Researcher: The target is a pyridoxamine 5'-phosphate oxidase family protein from Actinophytocola sp.

Target sequence: MGPPVDSEPRQLRQLTKAESLQLLTEVSFGRVIFTQNTMPAVRPVNHIIDDVAVIFRTHLGAAVLTTIGMIVTYQADAIDPDSHLGWSVILHGYAHAITDPDTVARYEQLLRPWVRGEMTHVIRIYPEIVTGFELVKDE

Starting minibinder: RRRGRRTFRDLFGREYTADESRAPVRLRDGVLSIDWFGLFFEYDLNDFSDREAEILIRLGAQVRDPERWLRENYFAQ

Modeller: The structures are computed, so every effect on binding is a prediction rather than a measurement.

Researcher: The first mutant is Trp69→Tyr, in the binder's second helix, where tryptophan rests against the target's Gly69 and Met70. What happens?

Modeller: Predicted binding is improved, and this becomes the current lead. Tyrosine keeps the Met70 contact and hydrogen-bonds to the backbone of target Gly69, though binder Tyr74 leaves target Thr67. An exposed loop backbone offers polar partners, which probably suits a ring tipped with a hydroxyl.

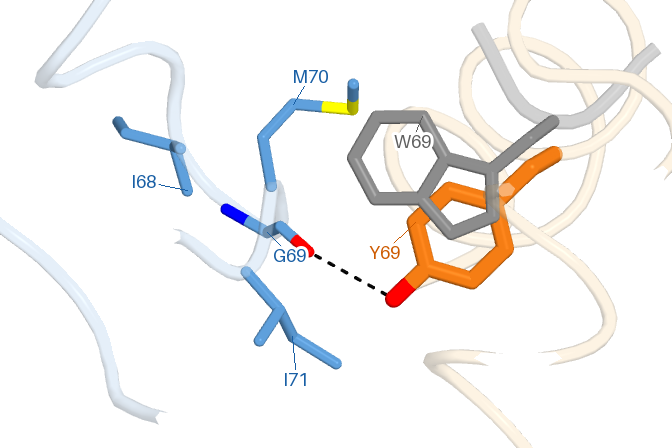
Trp69→Tyr beside target Gly69 and Met70, with the old side chain gray, the new one orange and target residues blue. Only one of the repeated predictions is pictured each time, with dashes for its possible hydrogen bonds; the discussion ignores those that don't recur across predictions.

Researcher: What about Ile55→Phe, in the first helix? Isoleucine touches only the target's Glu128.

Modeller: Predicted binding is essentially unchanged, so the current lead stays. The ring spreads across target Ile71, His92, Gly93, Tyr94, Glu128 and Ile129, and binder Arg58 hydrogen-bonds to Tyr94, while binder Phe48 loses target Thr131. The contacts don't explain why so much extra packing brings no gain.

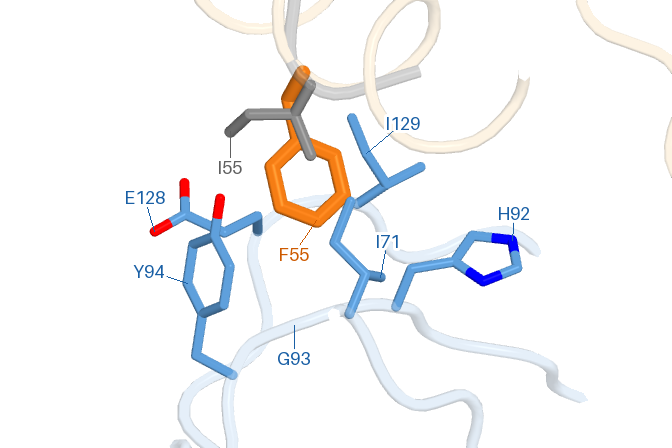
Ile55→Phe with target Ile71, His92, Gly93, Tyr94, Glu128 and Ile129.

Researcher: Next come Ala18→Ser, Arg51→His, Leu59→Thr and Gln62→Asn. Ala18 has no stable target contact. In the first helix, Arg51 forms a salt bridge with target Glu128, Leu59 touches target Ile71 and His92, and Gln62 lies against target Met70 and Ile71, hydrogen-bonding to the latter's backbone.

Modeller: Predicted binding is greatly reduced, and the binder cannot be placed reliably. All three helix side chains get shorter and may fall short of their partners, but their effects can't be separated.

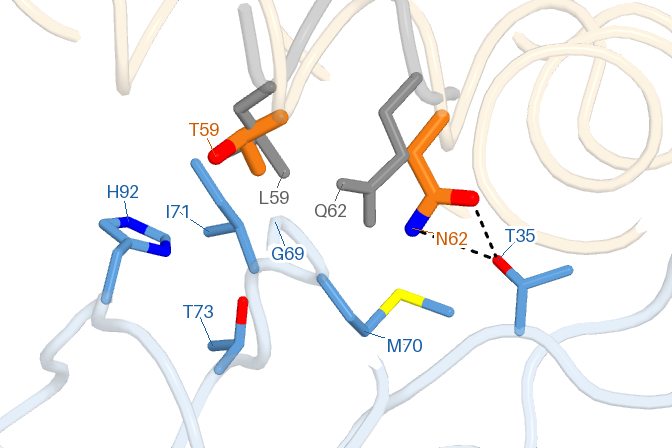
Gln62→Asn and Leu59→Thr near target Met70, Ile71, Thr73 and His92.

Researcher: And Arg51→Ala with Glu52→Lys? Arg51 holds that salt bridge, and its neighbor Glu52 leans on target Ile129.

Modeller: This pair leaves predicted binding reduced. Ala51 makes no lasting contact. Lys52 takes over the salt bridge to Glu128 and hydrogen-bonds to its backbone, but sits close to the target's Lys17. Repulsion there, or the loss of arginine, may outweigh the new pairing.

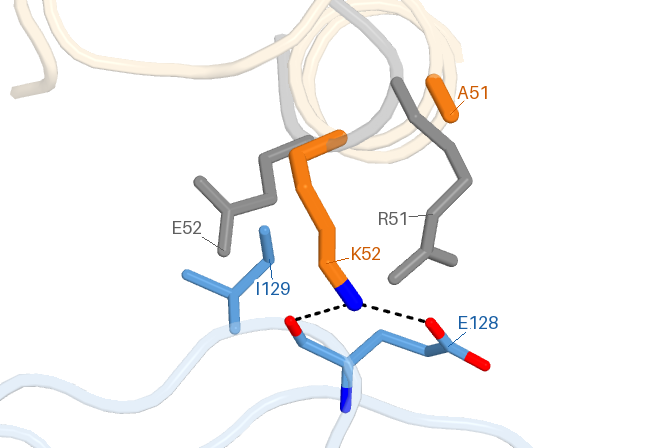
Glu52→Lys and Arg51→Ala beside target Glu128 and Ile129.

Researcher: Suppose Ile55→Phe comes with Leu59→Phe, one helical turn along. The old residues touch target Glu128, and target Ile71 and His92, respectively.

Modeller: Predicted binding is improved, and both mutations join the current lead. Phe55 spreads over the target's strands as before, and Phe59 keeps leucine's partners. Binder Trp36 gains a hydrogen bond to the backbone of target Thr38, while binder Tyr69 loses target Met70. Since Phe55 alone makes no difference, Phe59 seems to matter, by itself or with its neighbor. A flat ring may cover Ile71 and His92 better than leucine does.

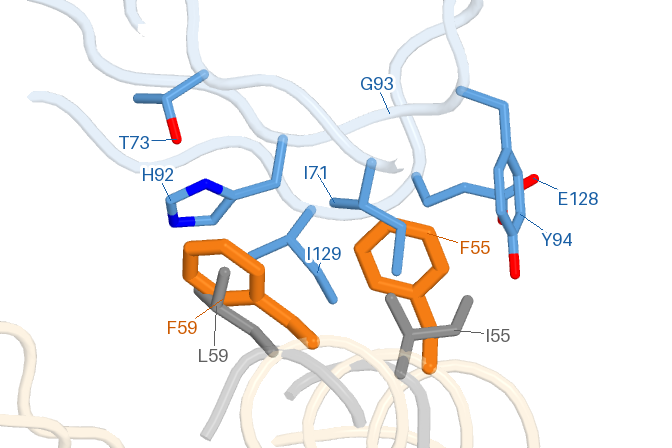
Ile55→Phe and Leu59→Phe against target Ile71, His92, Tyr94 and Ile129.

Researcher: Now take Glu52→Arg, Phe55→Tyr, Phe59→Met and Leu70→Phe. Glu52 touches target Ile129, the two rings share target Ile71 and His92, and Leu70, in the second helix, meets target Met70.

Modeller: No dependable complex emerges, and predicted binding is sharply reduced. Arginine could bring positive charge near target Lys17, and a hydroxyl might fit poorly in Phe55's closely packed site. With four mutations and no trustworthy structure, both are guesses.

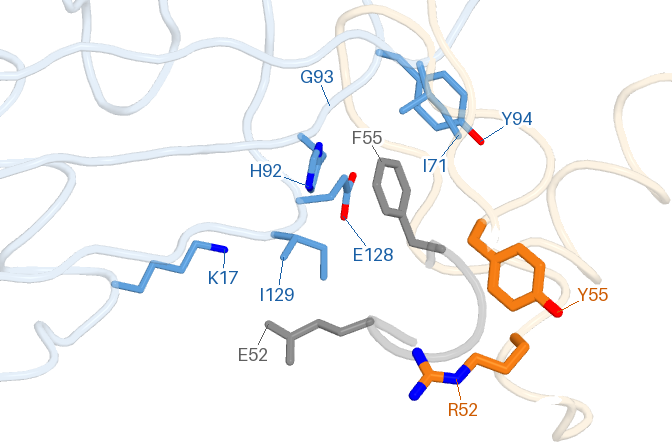
Phe55→Tyr and Glu52→Arg, overlaid on the earlier design's pose, near target Lys17, His92, Glu128 and Ile129.

Researcher: How about Phe37→Tyr, Leu56→Phe, Gln62→Asn and Leu70→Phe? Phe37, in a loop, covers target Met39 and Pro40. The others meet target Ile129, Ile71 and Met70, respectively.

Modeller: Predicted binding is heavily reduced, again without a credible placement. Three side chains grow and may crowd the interface, while asparagine may not reach the Ile71 backbone. Asn62 and Phe70 each appear in an earlier poor mutant, but neither is seen alone.

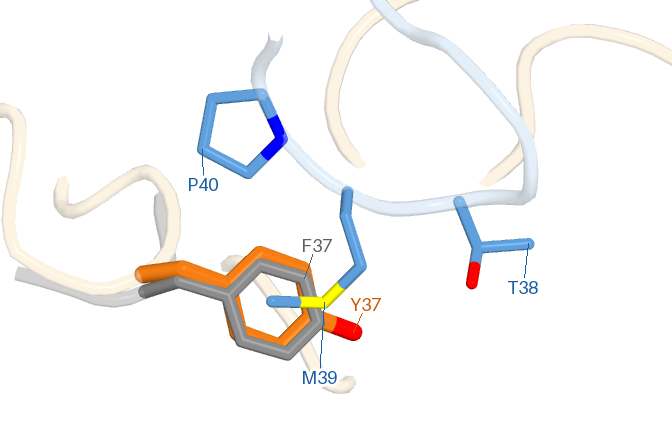
Phe37→Tyr beside target Thr38, Met39 and Pro40.

Researcher: The next mutant has Phe41→Ile and Phe59→Trp. Phe41 extends from a binder strand to target Thr73 and His92, and Phe59 lies on target Ile71 and His92.

Modeller: Here predicted binding is greatly reduced. Ile41 loses steady contact with the target, and binder Trp36 lets go of target Thr38 and Met39. Trp59 keeps the same partners. The shorter isoleucine probably leaves a gap over His92, though tryptophan's bulk could contribute.

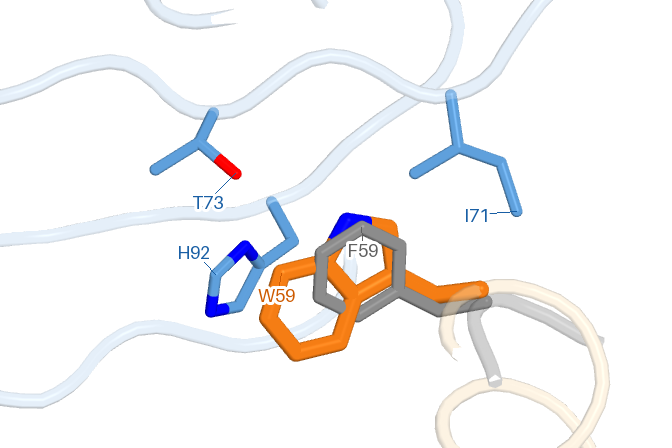
Phe59→Trp with target Ile71, Thr73 and His92.

Researcher: What of Arg51→Asn and Arg58→Leu, both in the first helix? Arg51 pairs with target Glu128, while Arg58 only grazes target Ile71 and Tyr94.

Modeller: Predicted binding is reduced. Asn51 has no steady partner, and Leu58 stays just as peripheral as arginine. Losing the salt bridge is the likelier cause, since a short, neutral amide can't supply arginine's reach or charge.

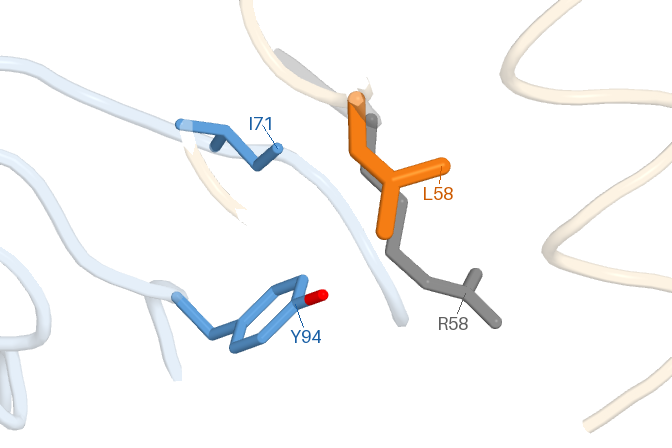
Arg58→Leu near target Ile71 and Tyr94.

Researcher: Then we have Pro24→Ser, Phe40→Tyr, Glu52→Gln and Leu70→Ala. The first two are strand residues without steady target contact. Glu52 touches target Ile129, and Leu70 touches target Met70.

Modeller: Together they give improved predicted binding, and all four enter the current lead. Gln52 keeps Ile129 and hydrogen-bonds to the backbone of target Glu128. Ala70 just brushes Met70, while Ser24 and Tyr40 stay off the target. A neutral amide may suit a spot between the target's acidic Glu128 and basic Lys17, but the gain belongs to the set.

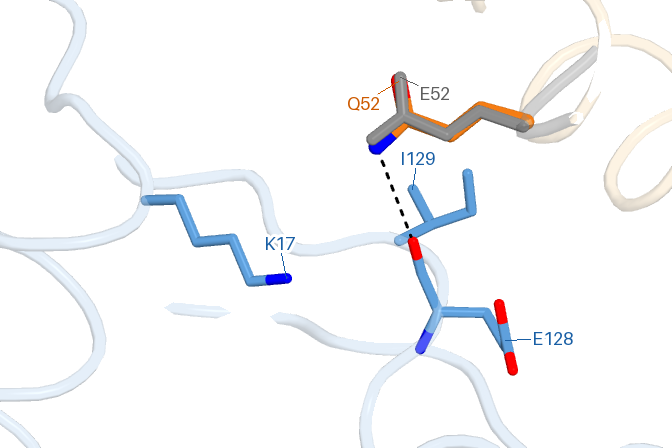
Glu52→Gln among target Lys17, Glu128 and Ile129.

Researcher: Consider Phe41→Ile, Ser49→Asp, Phe59→Trp and Tyr69→Phe. Phe41 now touches target Thr73, Ile90 and His92, and Phe59 still covers Ile71 and His92. Ser49, in a loop, has no steady partner, and Tyr69 bonds to the target's Gly69 backbone.

Modeller: The result is much reduced predicted binding. Ile41 scarcely reaches His92, Trp59 keeps its partners, and Asp49 stays off the target. Phe69 touches target Met70 but has no hydroxyl for the hydrogen bond. The Ile41 and Trp59 pairing fares badly on the earlier lead too, so it may account for much of this.

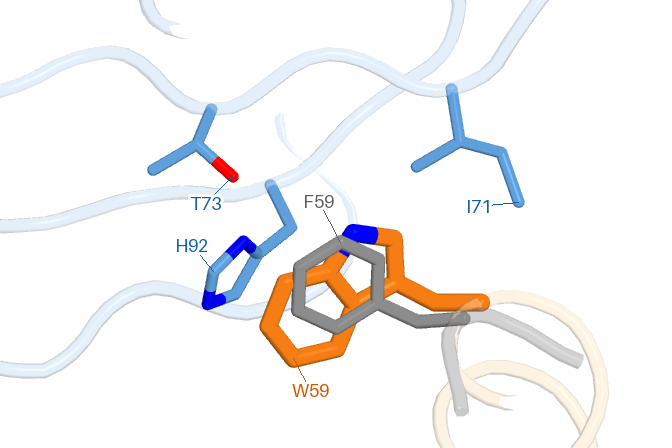
Phe59→Trp next to target Ile71, Thr73 and His92.

Researcher: What does Asp19→Glu do? That loop residue has no regular contact with the target.

Modeller: It leaves predicted binding about unchanged, and it isn't kept. Glutamate also stays clear of the target and carries the same charge, so little effect is expected.

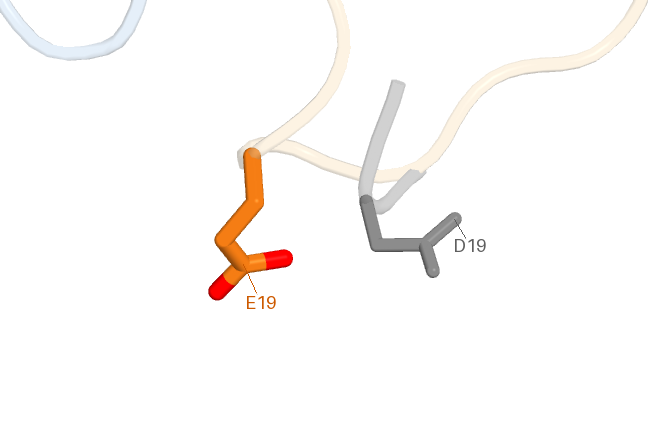
Asp19→Glu, with the old binder overlaid on the new pose and no target residue near enough to draw.

Researcher: And Ala61→Gln in the first helix, with Phe75→Glu in the tail? Neither old residue touches the target consistently.

Modeller: Predicted binding is improved, so the current lead takes both. Gln61 remains off the target, but Glu75 settles against target Ile68 with a backbone-to-backbone hydrogen bond. Binder Gln77 reaches Ile68 too, while binder Gln62 loses target Met70. Because the bond uses the main chain, glutamate may help by letting the tail lie differently, though Gln61 could also contribute.

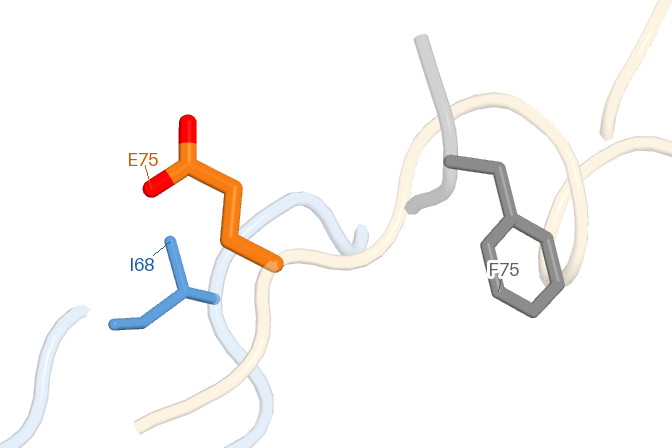
Phe75→Glu beside target Ile68, with the old binder overlaid on the new pose.

Researcher: Next are Phe37→Val, Arg51→Leu, Phe59→Met and Tyr74→Leu. Phe37 covers target Met39 and Pro40, Arg51 pairs with target Glu128, and Phe59 covers target Ile71 and His92. Tyr74, in the tail, lies on target Thr67, Gly69 and Met70.

Modeller: Predicted binding is reduced with this set. Leu51 loses the salt bridge, and binder Trp36 loses target Phe34. Val37, Met59 and Leu74 keep their partners, though perhaps less snugly than rings. The missing charge fits the other replacements of Arg51, without being isolated here.

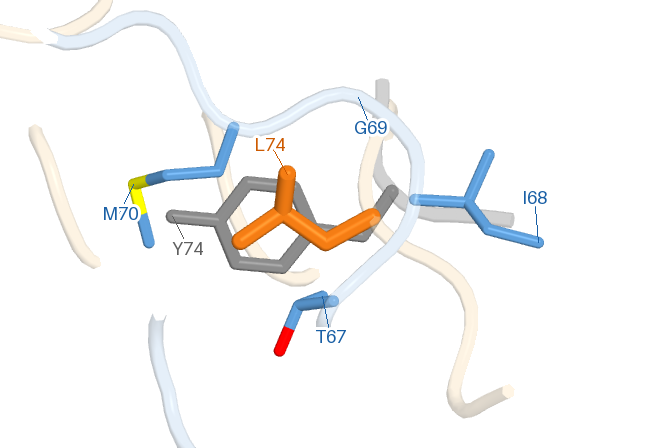
Tyr74→Leu along target Thr67, Ile68, Gly69 and Met70.

Researcher: What about Phe41→Leu with Phe59→Tyr? Both rings touch target His92, with Phe41 also on Thr73 and Phe59 on Ile71.

Modeller: Reduced predicted binding is the outcome. Leu41 keeps His92 but loses Thr73. Tyr59 keeps its packing and adds a hydrogen bond to Thr73, while binder Gln77 leaves target Ile68. The new bond may not repay the burial of a hydroxyl or the smaller side chain at 41.

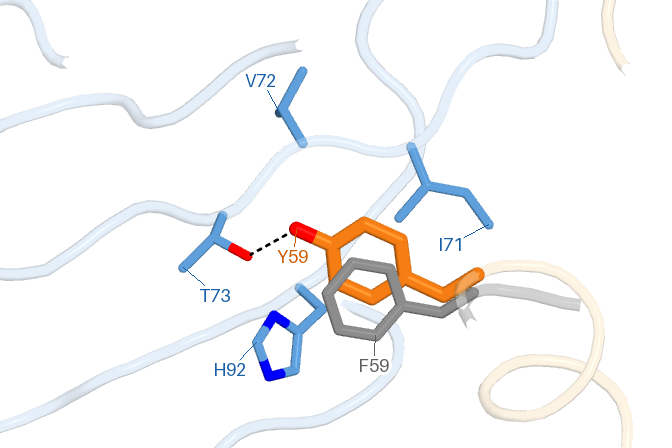
Phe59→Tyr with target Ile71, Val72, Thr73 and His92.

Researcher: And Phe37→Leu with Tyr74→Asn? Phe37 sits on target Met39 and Pro40, and Tyr74 on target Thr67, Gly69 and Met70.

Modeller: Predicted binding is reduced. Leu37 holds the same partners, and binder Arg22 gains a contact with Met39. Asn74 trades tyrosine's packing for a hydrogen bond to the backbone of target Ile68. Lost ring surface at either position could be responsible.

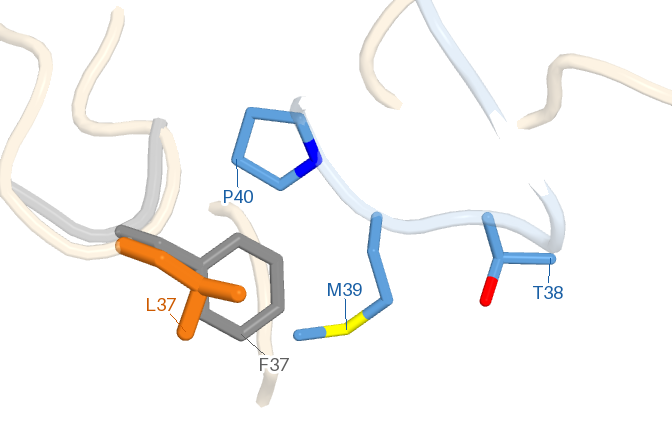
Phe37→Leu beside target Thr38, Met39 and Pro40.

Researcher: Take Arg28→Glu, Phe59→Trp, Tyr74→Phe and Glu75→Phe. Arg28, on a strand, has no steady partner. Phe59 covers target Ile71 and His92, while Tyr74 and Glu75 hold the target's loop from Thr67 to Met70.

Modeller: These leave predicted binding reduced. Neither tail phenylalanine stays on the target, nor does Glu28 engage it. Trp59 keeps its partners, but binder Arg58 and Tyr69 lose their hydrogen bonds to target Tyr94 and Gly69. Release of the tail is a plausible cause, alongside crowding by tryptophan.

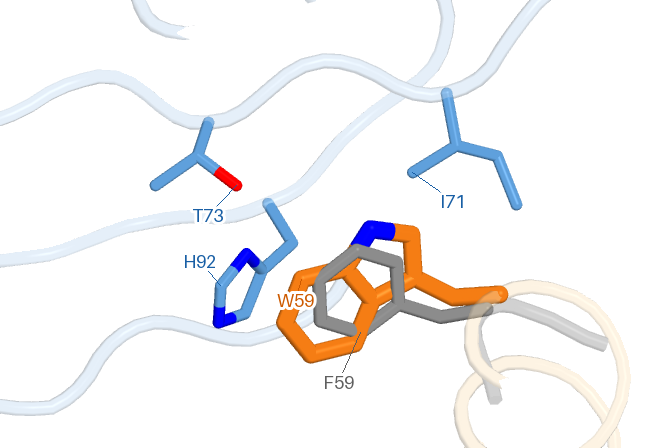
Phe59→Trp against target Ile71, Thr73 and His92.

Researcher: Which design is best overall?

Modeller: The current lead, which carries Pro24→Ser, Phe40→Tyr, Glu52→Gln, Ile55→Phe, Leu59→Phe, Ala61→Gln, Trp69→Tyr, Leu70→Ala and Phe75→Glu. Its predicted binding is greatly improved over the start, and its interface is modelled with confidence.

Final sequence: RRRGRRTFRDLFGREYTADESRASVRLRDGVLSIDWFGLYFEYDLNDFSDRQAEFLIRFGQQVRDPERYARENYEAQ

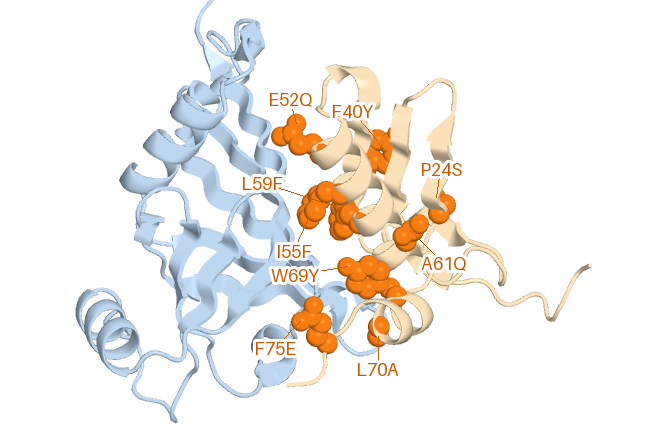
The whole final complex, with the target pale blue, the binder pale orange and side chains that differ from the start as orange spheres.

Researcher: So what does this target want from a binder?

Modeller: The predictions favor phenylalanines at binder positions 41, 55 and 59, over the strand surface around target His92. Binder Tyr43 hydrogen-bonds to that histidine, and Phe48 and Leu56 cover target Ile129. To one side, binder Trp36, Phe37 and Leu39 gather around target Pro40.

Around this packing, they favor polar groups with enough reach: Arg51 for the charge of target Glu128, neutral Gln52 for its backbone, and Gln62 and Tyr69 for the backbones of target Ile71 and Gly69. Binder Tyr74 and Glu75 lay the tail along the loop around target Ile68.

They disfavor replacing Arg51, shrinking the rings at 37, 41 or 74, shortening Gln62, putting tryptophan at 59, or placing positive charge at 52, near target Lys17. Those cautions all come from combined mutations, so each is tentative for any single position.